# Binder design against a Mesorhizobium PilZ domain-containing protein

The target is a PilZ domain-containing protein from an unclassified Mesorhizobium.

Target sequence: MPEGAETRRDHRQRVLKRATIIISITSSEISCTMRNQHAGGAELKLPAETRIPTEFLLYVPVDGVAYRSVVRWRKNEKVGIQFTGVEPKPRLHYG

Starting minibinder: GLRITNVEVNEEYGIFFADAVDENGREFEFTLDIDVNKDGTYTPYFVDVDADDMSDEEAAGFHVDKFAGTKEELAEYIAERVEEFLA

A model of the two together, with the target as the first chain:
Amino acid sequence: MPEGAETRRDHRQRVLKRATIIISITSSEISCTMRNQHAGGAELKLPAETRIPTEFLLYVPVDGVAYRSVVRWRKNEKVGIQFTGVEPKPRLHYG
Amino acid sequence: GLRITNVEVNEEYGIFFADAVDENGREFEFTLDIDVNKDGTYTPYFVDVDADDMSDEEAAGFHVDKFAGTKEELAEYIAERVEEFLA
Repeated sequence: MPEGAETRRDHRQRVLKRATIIISITSSEISCTMRNQHAGGAELKLPAETRIPTEFLLYVPVDGVAYRSVVRWRKNEKVGIQFTGVEPKPRLHYG
Repeated sequence: GLRITNVEVNEEYGIFFADAVDENGREFEFTLDIDVNKDGTYTPYFVDVDADDMSDEEAAGFHVDKFAGTKEELAEYIAERVEEFLA
């Protein structure tokens, strides 16, 4: 998607960041890995059997923020997401 | 060599999936960022390579360029590029 004002070709970078999917409706937290990030999105890796909602908050500790995220595609362990916004570091809790 | 066993494309989100197997039966998953050209060919620009037995540190992501081709041509092209990268 072109809404980052830049093409994905120019900015996609191989990264390896721990991340936490936060699902507000259930207060659930799911650990995953963020790979292949650009300004408008990223690819996540998590077990193929792990179910996640279409929309969630993605906390990335090394970035110090949480990304409002929408799932665009999923293939097995890989999930492609689009960032729709950024929020401050969330208060994590047991769910 | 790598033998492509499945190819899927999502033009809406510019994503191309290819599954492959090597001569030892190891299964790979390639996930490509692509542009869809005006003539319907695909141009890849980033490749993610993964396998069930790869750690996150072993899995690879790299840039590619200077290609345009059909679904089948791209699948074959990527198999070659991944073989070179992993060599």

All structures and binding effects here come from computation, and experiments might contradict them.

## The strand facing target W73

Step 1 makes the mutation I15->Y, and the predicted effect is negative. Both side chains rest against target W73, so the larger ring adds no new partner, while binder F46 loses its packing with target R14. Compact isoleucine may simply fit better. The starting design remains the reference.

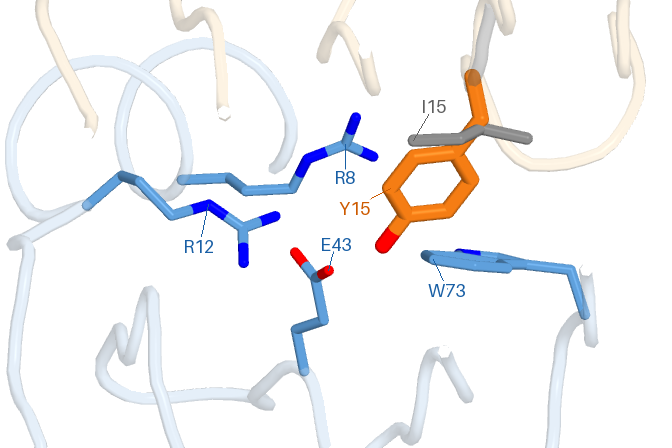
I15->Y near target R8, R12, E43 and W73, with the old side chain gray, the new one orange and target residues blue. In every panel, a dashed line is a polar contact in that particular model; only those that persist from model to model count as bonds in the text.

Step 2 combines F17->E and D35->S, giving a much poorer predicted binder with no reliable placement on the target. In the reference, strand residue F17 lies against target W73 and K75, and D35 forms a salt bridge with target R9. Losing either the aromatic cover or the charge pair could be responsible.

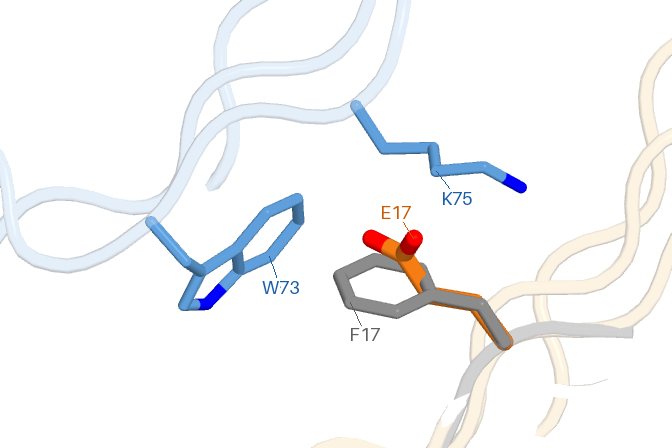
F17->E beside target W73 and K75, with the variant laid onto the reference pose.

## Around target R8, R14 and N36

With F46->Y, D48->S and G61->Q, step 3 is expected to be a stronger binder. Y46 keeps the old ring's packing against target R12 and N36, but not R14. S48 gives up the aspartate's salt bridges to target R14, R35 and K78, but also removes a negative charge next to target E43. Where glycine only grazed target R14, Q61 packs against it and hydrogen-bonds to target N36 and the backbone of target R35. These new bonds and the reduced repulsion plausibly outweigh the losses, though no mutation is isolated. This becomes the reference.

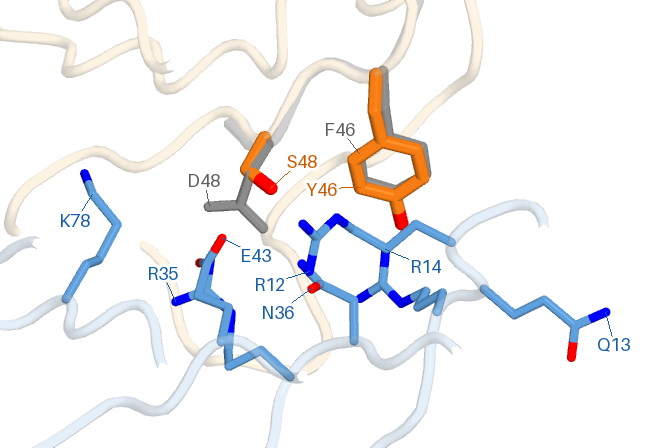
F46->Y and D48->S among target R12, R14, R35, N36, E43 and K78.

Step 4 adds A60->L and E84->A; the predicted effect is positive, and both are kept. Position 60 only brushes target R14 before and after, and helix position 84 makes no lasting target contact. Binder S48 gains a hydrogen bond to target R35, but the mutated residues' own contacts do not explain the gain.

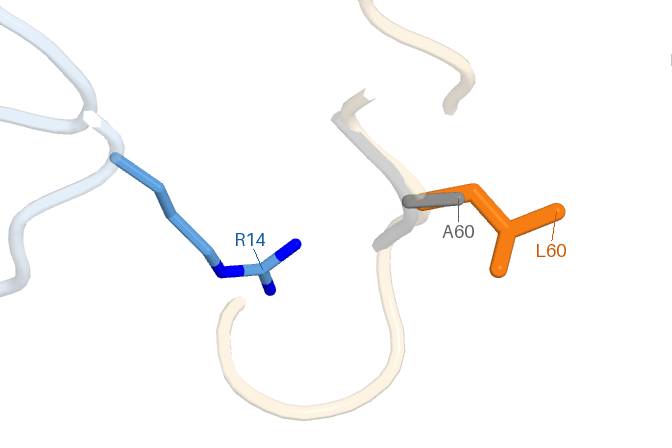
A60->L beside target R14.

Y45->L, in step 5, yields a poorer predicted binder. The tyrosine packs against target R8 from its strand, whereas leucine scarcely reaches it. Binder S48 also loses its bond to target R35, although binder T31 picks up contact with target K78. The lost contacts may account for the decline, and the reference stays.

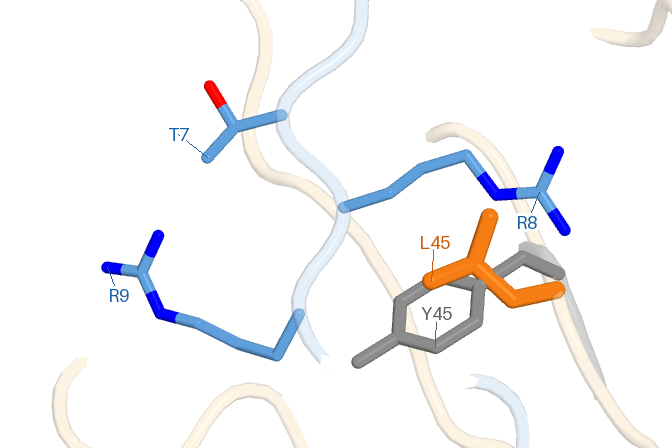
Y45->L near target T7, R8 and R9.

## Across the sheet and its loops

Step 6 makes E29->L, D33->E, Y45->G and A59->L. The predicted effect is strongly negative, and the binding pose becomes uncertain. Leucine cannot reproduce E29's hydrogen bond to target N76 or its salt bridge to target K78. The other mutations alter the residues that pair with target R12 (D33), pack on target R8 (Y45) and make a backbone bond to target R14 (A59). Their separate costs are unknown.

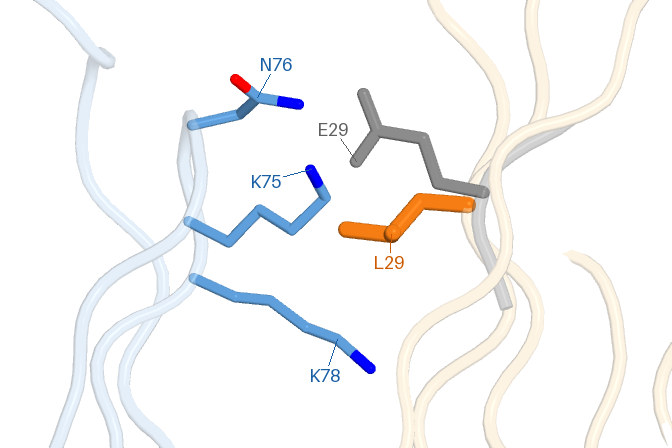
E29->L near target K75, N76 and K78.

Step 7, Y13->D, leaves predicted binding essentially unchanged and is not carried forward. Either side chain at this loop position packs against target R72, so a ring seems unnecessary. Elsewhere, binder D35 and Y45 lose their contacts with target R8, while binder Y46 gains a hydrogen bond to the backbone of target R14.

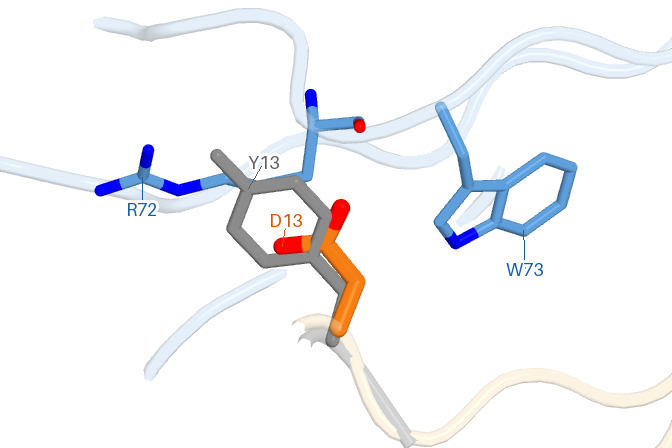
Y13->D beside target R72 and W73.

In step 8, D33->Y, Y45->D, K66->N and R81->L produce a better predicted binder and the new reference. Y33 trades a salt bridge with target R12 for packing against target R12 and W73 and a hydrogen bond to target E43. Binder S48 also bonds to target E43, and binder Y46 to the target R14 backbone. Position 45 loses its packing on target R8, which evidently can be spared in this combination, and positions 66 and 81 make no steady target contact. Y33 is a plausible contributor, but the gain belongs to the set.

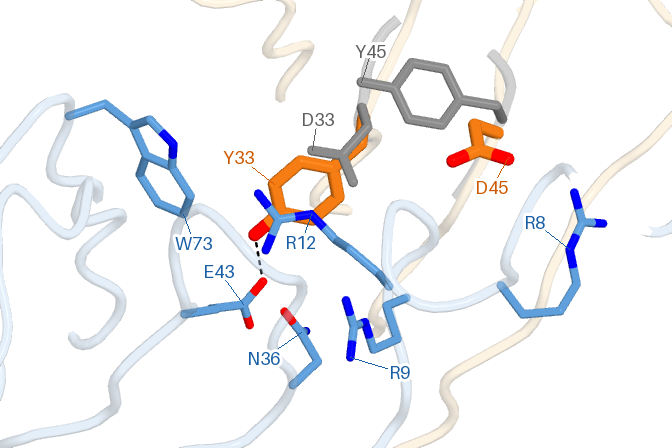
D33->Y and Y45->D with target R8, R9, R12, N36, E43 and W73.

## Around target R35 and K45

Step 9 brings S48->Y, D56->I and E57->W, and is expected to be a far weaker binder, with no dependable pose. In the reference, S48 bonds to target E43 and loop residue D56 pairs with target R35 and K45. D56 and E57 both touch target L16 and make backbone bonds to target R14. Isoleucine cannot form the salt bridges, and two large rings may crowd this polar region.

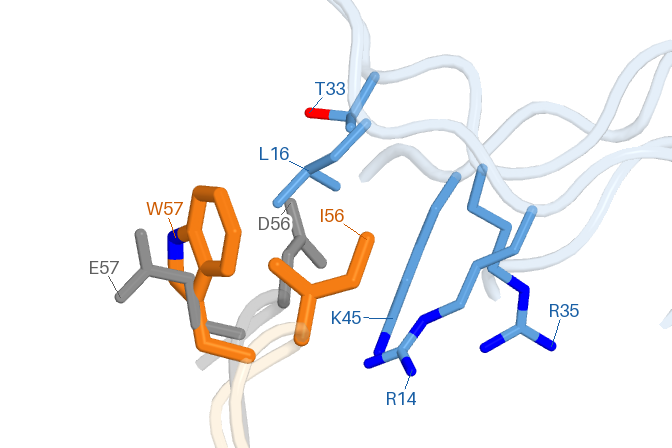
D56->I and E57->W near target R14, L16, T33, R35 and K45.

The predicted effect of D50->W, step 10, is negative. The aspartate reaches from its strand to form salt bridges with target R35 and K78, while tryptophan instead leans on target E77. A new backbone bond from binder V49 to target R35 apparently does not make up for two charge pairs, so D50 stays.

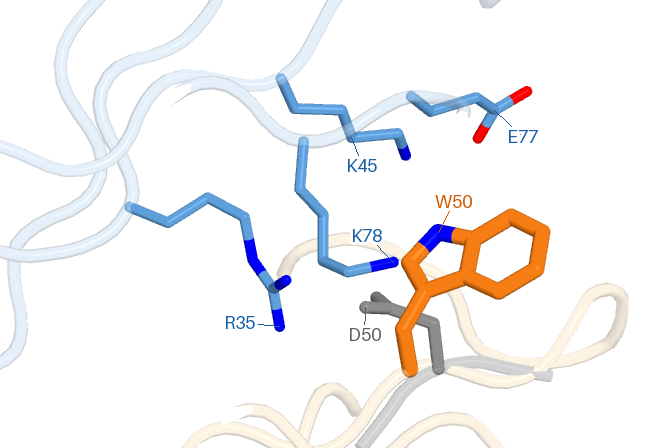
D50->W among target R35, K45, E77 and K78.

## The face spanning target R12, W73 and K78

Step 11 pairs Y33->W with E57->Q and is a much poorer predicted binder, whose position on the target is unresolved. Tryptophan is bulkier and lacks the hydroxyl that tyrosine can offer target E43. Glutamine could in principle keep E57's backbone bond to target R14, but removes a negative charge facing a basic surface. Either change may matter.

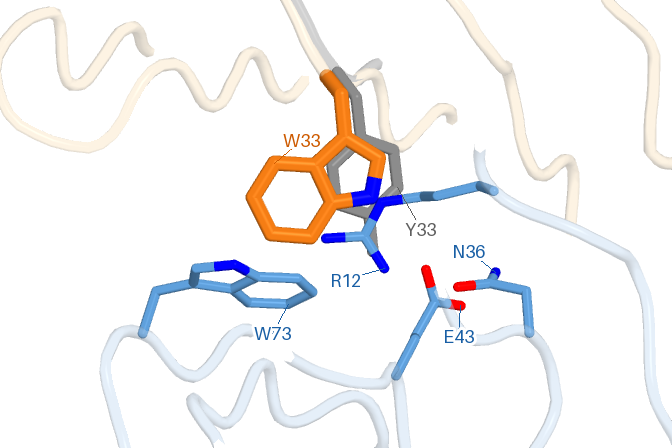
Y33->W near target R12, N36, E43 and W73, with the variant laid onto the reference pose.

For step 12, F17->M, E29->M and D50->R, the predicted effect is sharply negative and no trustworthy complex emerges. The mutations remove the ring on target W73 and K75 and both acids that pair with target K78. Arginine at 50 would also face target R35 and K78, where repulsion is likely.

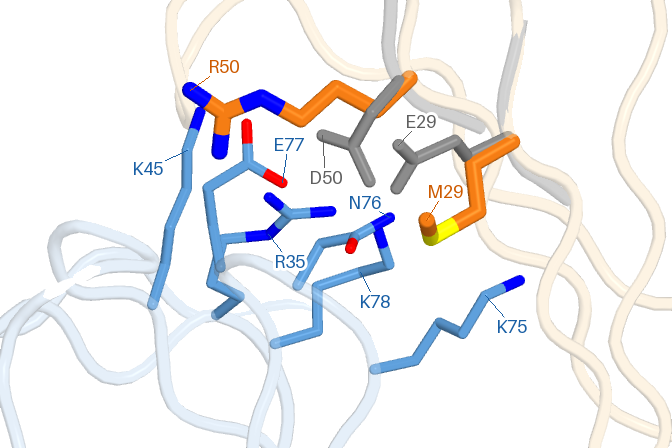
D50->R and E29->M near target R35, K45, N76 and K78, with the variant laid onto the reference pose.

Step 13 makes E29->Q, Y33->S, Y46->F and E57->I. It is expected to be a much weaker binder and cannot be placed with confidence. Glutamine lacks the charge to pair with target K78, and serine is too small to span target R12 and W73. Phenylalanine has no hydroxyl to offer the target R14 backbone, and isoleucine changes the loop beside target L16. No single cause can be picked out.

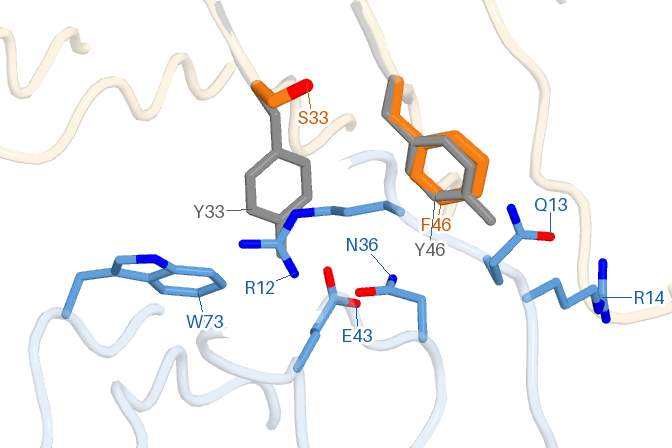
Y46->F and Y33->S near target R12, R14, N36, E43 and W73, with the variant laid onto the reference pose.

Step 14, I15->E, has a large negative predicted effect and leaves the pose in doubt. It puts a charge where isoleucine packs against target W73. Together with step 1, this suggests that the site prefers a compact, nonpolar side chain, despite the target's many basic residues.

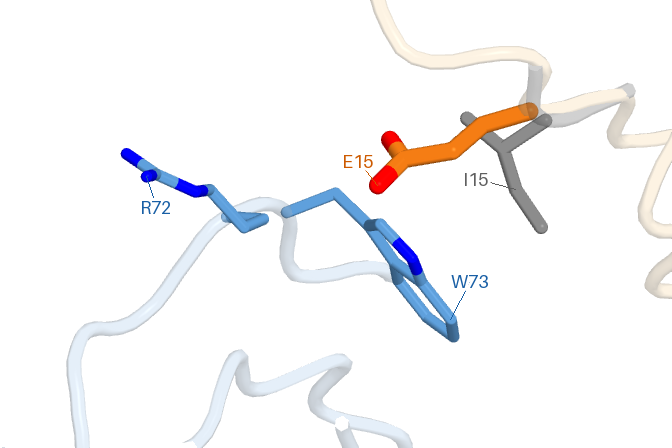
I15->E beside target R72 and W73, with the variant laid onto the reference pose.

Y33->L makes step 15 a far poorer predicted binder, again without a settled pose. Leucine cannot hydrogen-bond to target E43 and has no flat ring to lay against target R12 and W73. This single mutation shows that the reference depends on Y33 in the predictions, and suggests that hydrophobicity alone is not enough here.

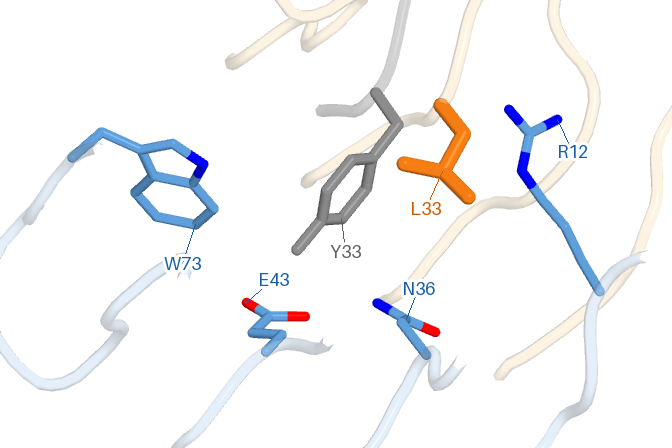
Y33->L among target R12, N36, E43 and W73.

## The edge of the interface

Step 16 makes G14->N, giving a better predicted binder that becomes the reference. Neither residue at this strand position holds a steady target contact, so the contacts leave the gain unexplained.

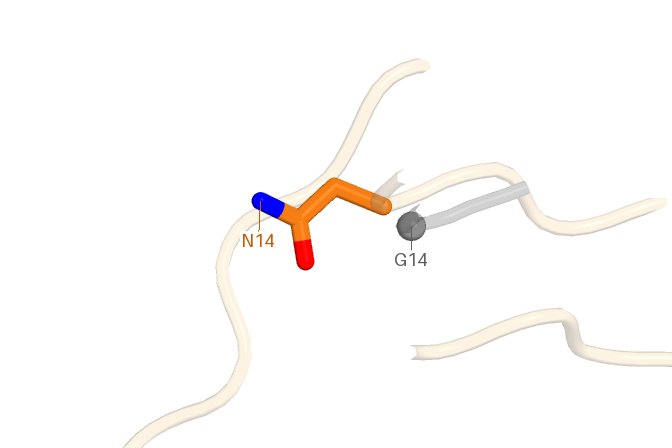
G14->N, with no target residue close enough to be drawn.

## What this target wants

The best design comes from step 16 and carries the mutations of steps 3, 4, 8 and 16. It is a far better predicted binder than the start, with a confidently modelled interface.

Final sequence: GLRITNVEVNEEYNIFFADAVDENGREFEFTLYIDVNKDGTYTPDYVSVDADDMSDEEALQFHVDNFAGTKEELAEYIAELVEAFLA

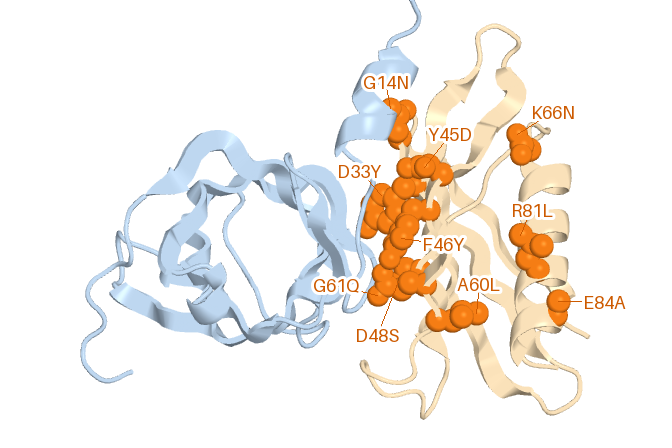
The final complex, with the target pale blue, the binder pale orange and side chains that differ from the start as orange spheres.

The predictions favor nonpolar cover for target W73, supplied by binder I15 and F17 alongside T31. They favor tyrosine at binder position 33, where it can pack against target R12 and W73 and bond to target E43. Single mutations support I15, Y33 and D50 most directly.

Acids are favored where they meet basic partners: binder D50 with target R35 and K78, and, on evidence from combined mutations, binder E29 with target K78 and binder D56 with target R35 and K45. Around target N36 and E43, the favored set is neutral and able to hydrogen-bond: binder Y46, S48 and Q61. The backbone of binder residues 56, 57 and 59 holds target R14, so that loop's shape is probably worth preserving.

The predictions argue against charge or a large ring at binder position 15, leucine at 33 and loss of the acid at 50. More tentatively, they disfavor bulky replacements at 48, 56 and 57.